# A helical minibinder against the ribonuclease P protein

This site on the ribonuclease P protein component of Fastidiosipila sanguinis poses a problem of mixed chemistry. Positively charged arginines and lysines lie among aromatic and aliphatic side chains, so a binder must accommodate exposed charge and greasy surface close together. The binder here is a 92-residue miniprotein. All structures and outcomes below are computed, with changes in binding judged from predicted complexes and never measured at the bench.

Target sequence: MNLEKLKKNYEFSKVFKSGKRQFGRELSIYFVKNKLAYNRLGFTTVKKYGNAVQRNRERRLLREAYRNLEPQLKHGYDIVIMGRNSEKISDYHSVRADMLKLFTRAKLLEETTEICSE

Starting binder: DEEEERREELINELMSLVQKRLMMKQDEGGGVSPSTAEEFVSALTSLLERKGVDESAKSRIVSRIKSLLSRGLSASRIFNRAYDAFEEILSQ

The binder starts with two helices against the target. On helix 1, Glu8 pairs with target Lys101, Asn12 and Met15 meet target Phe23, and Gln19 reaches target Arg21 and Tyr30. Helix 4 lays Phe79 against target Phe23 and Val46, while its Tyr83 and Glu87 meet target Arg25. Each trial makes replacements in the current lead, initially the starting binder, and is compared with it.

## Helix 1 opposite target Arg21

What happens with S16D and Q19M? The pair is favored by the calculation and gives a new lead. Binder Ser16 only grazed the target, whereas Asp16 forms a salt bridge with target Arg21 and rests against Phe23. Binder Met19 gives up the hydrogen bonds of Gln19 to target Arg21 and Tyr30, lying instead against Phe23 and Tyr30. An acid for the arginine and a nonpolar chain for the rings both make sense, though their contributions cannot be separated.

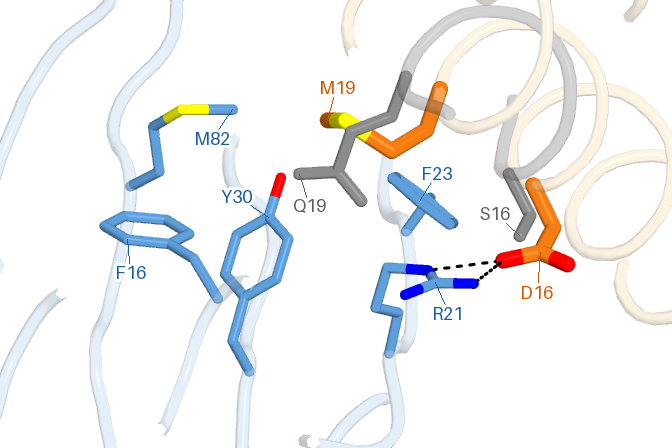
Q19M and S16D near target Arg21, Phe23 and Tyr30, with old side chains gray, new ones orange and target residues blue. These views use one predicted model apiece and draw its polar contacts as dashes; only those that persist from model to model count as bonds in the text.

How do K20D, M24L and S76A fare? They outperform the current lead in silico, and all are carried forward. Binder Lys20 held a positive charge near target Arg21, and Asp20 turns that likely repulsion into a salt bridge. Binder Leu24 settles against target Lys17 and Ala76 against target Lys47, where their predecessors made only glancing contacts. Charge reversal is an appealing explanation, but the added packing may also matter.

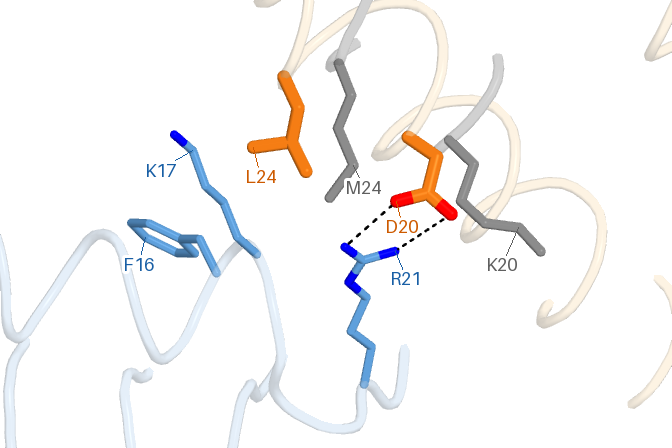
M24L and K20D beside target Phe16, Lys17 and Arg21.

## The target stretch from Lys17 to Arg25

What follows from M15L, Y83N and E87Q? The predicted effect is strongly negative, and the model cannot place the binder reliably. In the current lead, Met15 touches target Phe23, Tyr83 covers target Phe23, Gly24 and Arg25, and Glu87 pairs with that arginine. Removing a ring and a charge while reshaping the methionine may strip too much from one patch.

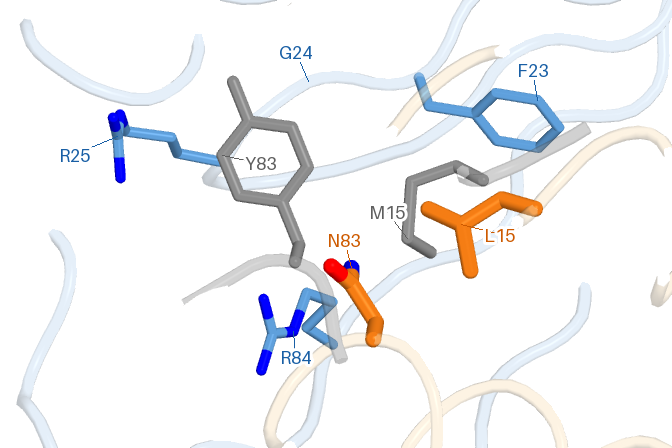
Y83N and M15L with target Phe23, Gly24, Arg25 and Arg84.

What if D16S, D20K and L24M restore the starting residues at these positions? This variant is much less likely to bind, by the model. The salt bridges to target Arg21 vanish, and binder Met24 lacks the leucine's contact with target Lys17. Since Met19 and Ala76 are still present, the result supports the value of Asp16, Asp20 and Leu24 as a group.

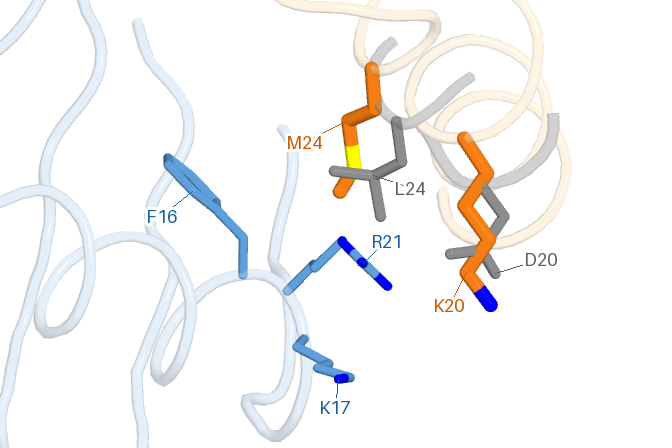
L24M and D20K near target Phe16, Lys17 and Arg21.

How does the model respond to D20M, L24F and Y83K? The combination is computed to be highly unfavorable. Binder Met20 cannot form a salt bridge with target Arg21, and Lys83 brings positive charge near target Arg105. The binder shifts, with its Phe24 landing on target Val46 and Met82 and its Asn12 losing the hydrogen bond to the backbone of target Phe23. The new greasy contacts apparently fail to compensate.

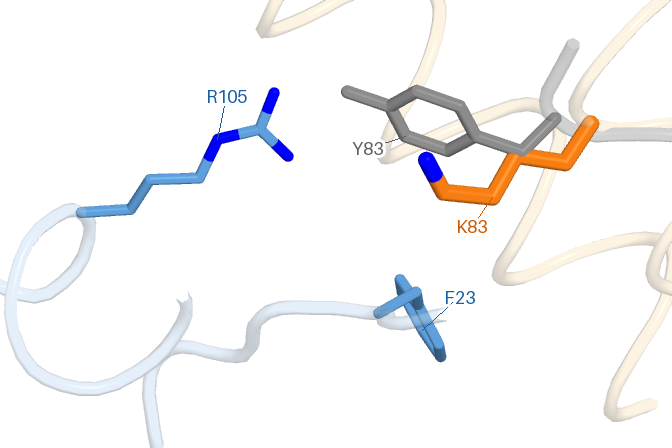
Y83K with target Phe23 and Arg105, the old binder overlaid on the new pose.

## The target's aromatic surface and its rim

What do D20E and F79A do together? The prediction is essentially unchanged, so the current lead stays. Binder Glu20 makes no lasting contact, and Ala79 loses the phenylalanine's packing against target Phe23, Val46 and Met82. The binder moves, bringing its Asp16 and Met19 onto target Phe23 and its Met23 onto target Arg84. These gains may offset the losses, and neither the ring at 79 nor the salt bridge from 20 looks indispensable.

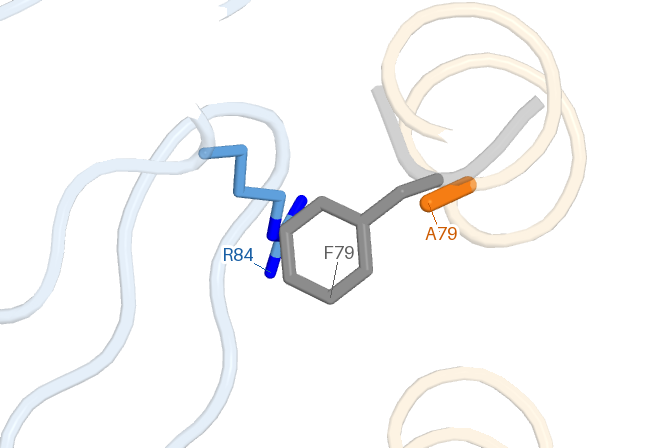
F79A near target Arg84, with the old binder overlaid on the new pose.

Where do M19L, D20E and E87R take the design? They plainly underperform in silico. Binder Leu19 still touches target Arg21 but misses Phe16 and Tyr30, which methionine reached. Binder Glu20 keeps the salt bridge this time, while Arg87 trades the pairing with target Arg25 for like charges near Arg25 and Lys101. Reduced packing and repulsion are both plausible causes.

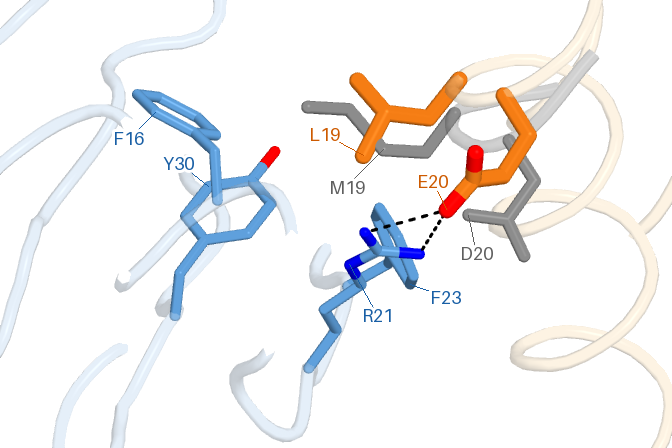
M19L and D20E among target Phe16, Arg21, Phe23 and Tyr30.

What is the effect of M15V alone? It is heavily disfavored by the calculation. Binder Val15 touches target Phe23 just as methionine did, so the contacts do not explain the drop. Valine is shorter, branches close to the backbone and suits helices less well, so a poorer fit or a less stable helix 1 may be responsible.

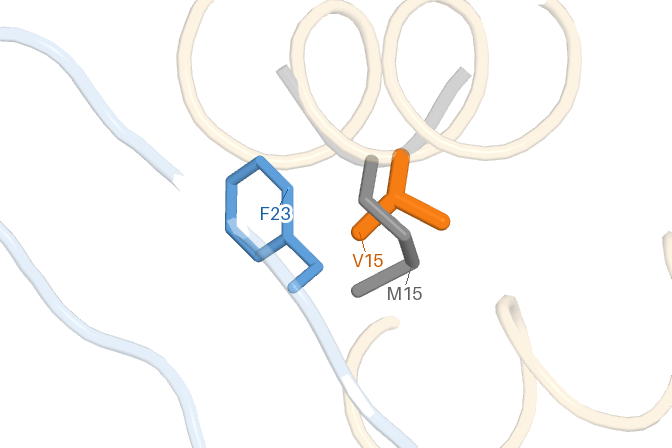
M15V beside target Phe23.

How do D20K, L24V and Y83F compare with the current lead? Their predicted effect is negative and large. Binder Lys20 and Val24 lose the contacts with target Arg21 and Lys17. Binder Phe83 preserves the tyrosine's packing and also touches target Arg84. That points toward helix 1 as the cause, although a role for the missing hydroxyl cannot be excluded.

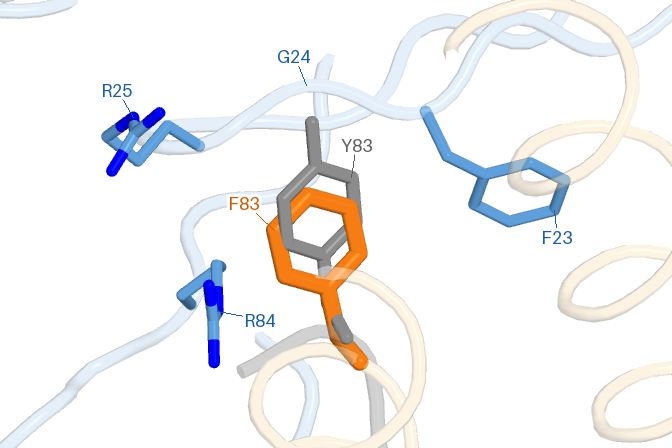
Y83F against target Phe23, Gly24, Arg25 and Arg84.

What comes of F79L and N80D? The calculation is about indifferent, and neither is kept. Binder Leu79 merely brushes the target where phenylalanine packed. Binder Asp80 stays on target Val46 and exchanges the asparagine's hydrogen bonds with target Arg84 for one to the backbone of Asn85. This part of helix 4 seems able to rearrange at little predicted cost.

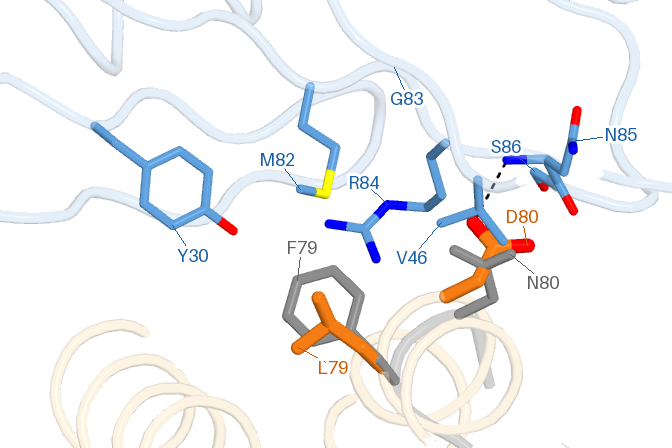
N80D and F79L near target Val46, Met82, Arg84 and Asn85.

## The backbone of target Phe23

What results from N12F, M15L and R77K? By the model, binding becomes far less likely, and no dependable arrangement emerges. Binder Phe12 has no side-chain group to reproduce the hydrogen bond from Asn12 to the backbone of target Phe23. Met15, which rested on that residue, is also gone, as is Arg77, which lay against target Tyr49. The individual costs are unknown.

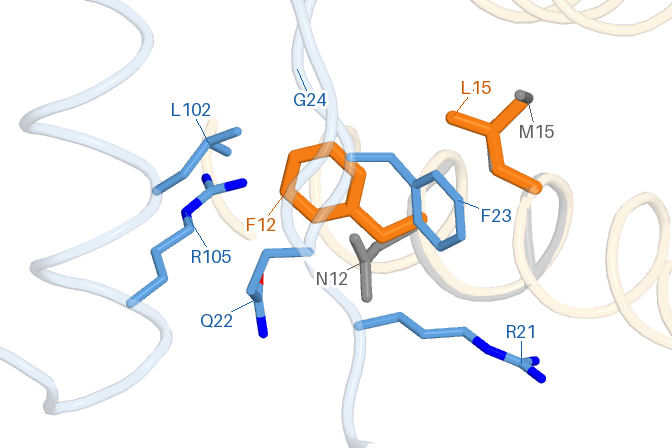
N12F and M15L near target Gln22, Phe23 and Arg105, with the variant overlaid on the earlier design's pose.

And what does N12R do by itself? It underperforms by a wide margin in silico. The hydrogen bond to target Phe23 disappears, and binder Arg12 only skims Gln22, Phe23 and Arg105. Binder Arg77 also leaves target Tyr49. A compact amide probably fits this backbone in a way that a long, charged side chain cannot.

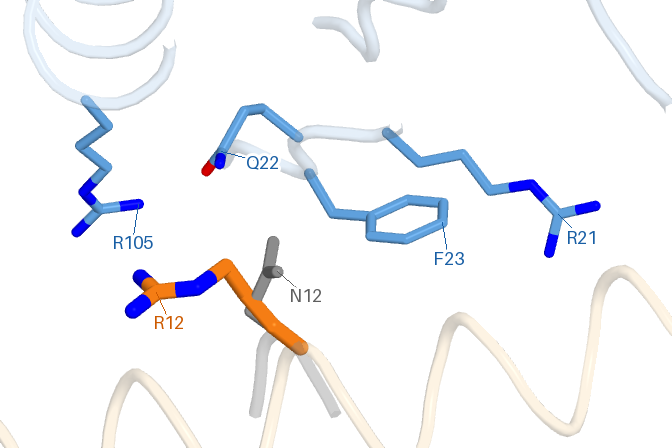
N12R near target Gln22, Phe23 and Arg105.

## Helix 4 and the target's loops

How are S74A, R77E and N80R received? The calculation strongly disfavors them. Binder Ala74 and Glu77 both lose touch with target Tyr49. Binder Arg80 abandons target Val46 and Arg84, gaining a salt bridge with target Glu26 and a hydrogen bond to Ser86 but approaching the like charge of Arg25. The binder shifts, and its Met19 leaves target Phe16, Arg21 and Tyr30. A new salt bridge evidently does not guarantee a better prediction.

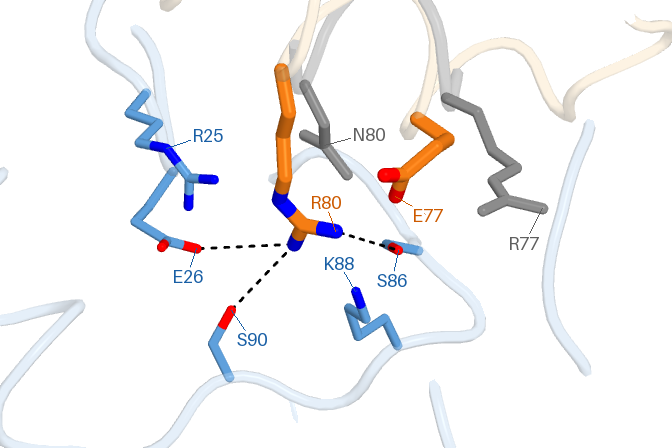
N80R and R77E with target Arg25, Glu26, Ser86 and Lys88, the old binder overlaid on the new pose.

What about D20E, F79E and Y83R? They are computed to be very unfavorable, leaving the binder's position uncertain. Glu79 puts charge where the binder met nonpolar target Phe23, Val46 and Met82, and Arg83 replaces a ring beside target Arg25 with a like charge. These are likelier culprits than D20E, which is tolerated alongside F79A.

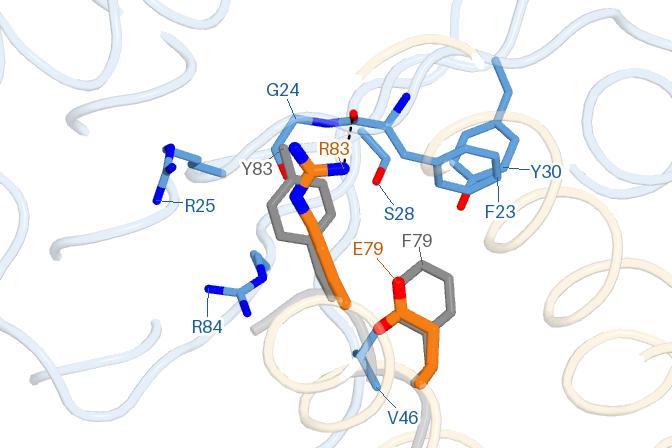
Y83R and F79E near target Phe23, Arg25, Val46 and Arg84.

What changes with A76N, F79Y and R81K? The predicted effect is roughly neutral, and the current lead is retained. In a shifted complex, binder Tyr79 hydrogen-bonds to the backbone of target Gly24 and lies against Arg84. Binder Asn76 loses the alanine's contact with target Lys47, and Lys81 drops the arginine's salt bridge to the target's Glu87. Gains and losses appear to balance.

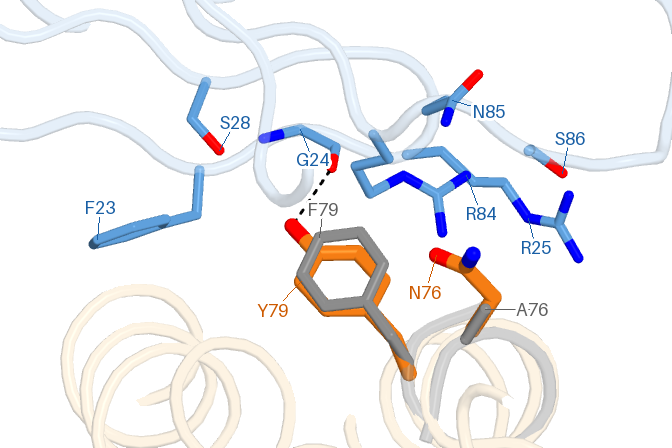
F79Y and A76N near target Gly24, Arg84 and Asn85, with the old binder overlaid on the new pose.

How does the design take R77A and F79M? It performs about equally in silico, and the pair is not adopted. Binder Ala77 no longer reaches target Tyr49, Met79 only grazes target Tyr30, Val46 and Met82, and Asn80 slips off Val46. These contacts seem to contribute little to the prediction.

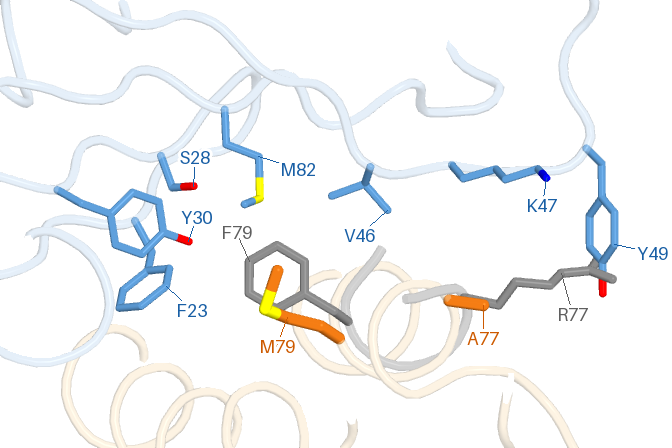
R77A and F79M near target Tyr30, Val46, Tyr49 and Met82.

## The surface between target Phe16 and Tyr30

What does M19F do? It is computed to be favorable and becomes the current lead. Binder Phe19 keeps the methionine's contacts with target Phe16, Arg21 and Tyr30 and adds Phe23. That target ring also gains binder Asp16 as a neighbor while losing Tyr83. A broad, rigid ring probably covers this aromatic surface more fully than a flexible chain.

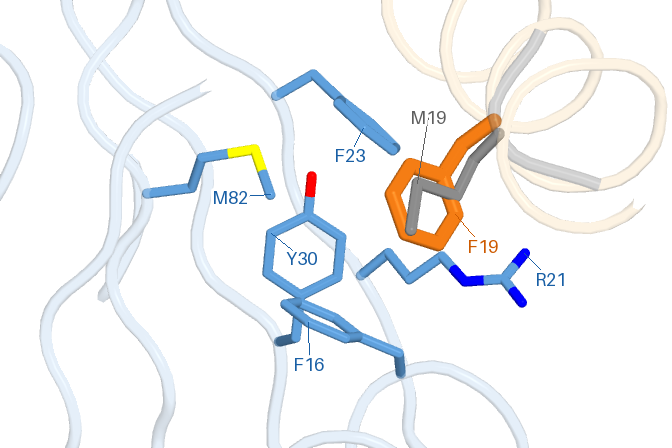
M19F among target Phe16, Arg21, Phe23, Tyr30 and Met82.

## What this target wants from a binder

The best design overall carries S16D, Q19F, K20D, M24L and S76A. The calculation favors it greatly over the start and places its interface with confidence.

Final binder: DEEEERREELINELMDLVFDRLMLKQDEGGGVSPSTAEEFVSALTSLLERKGVDESAKSRIVSRIKSLLSRGLSAARIFNRAYDAFEEILSQ

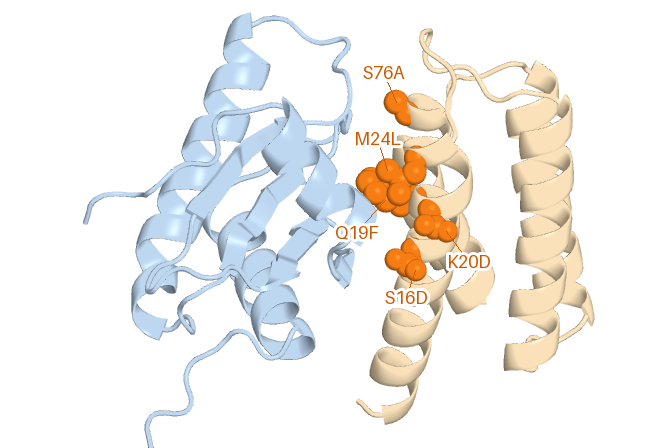
The whole final complex, with the target pale blue, the binder pale orange and side chains that differ from the start as orange spheres.

The predictions favor a helix 1 that answers both chemistries of the site. The clearest evidence, from single replacements, supports phenylalanine at binder position 19 among the target's rings, methionine at 15 against target Phe23, and asparagine at 12 for that residue's backbone. Aspartates at 16 and 20 facing target Arg21, with leucine at 24 against target Lys17, are supported as a group.

On helix 4, the predictions favor keeping Tyr83 and Glu87 beside target Arg25, although neither is ever changed alone. Position 79 accepts varied uncharged side chains in the combinations tried, and Arg77 appears dispensable. The variants that the model disfavors suggest avoiding bulk at 12, branched aliphatic substitutes at 15, charge at 79, and positive side chains next to the target's arginines.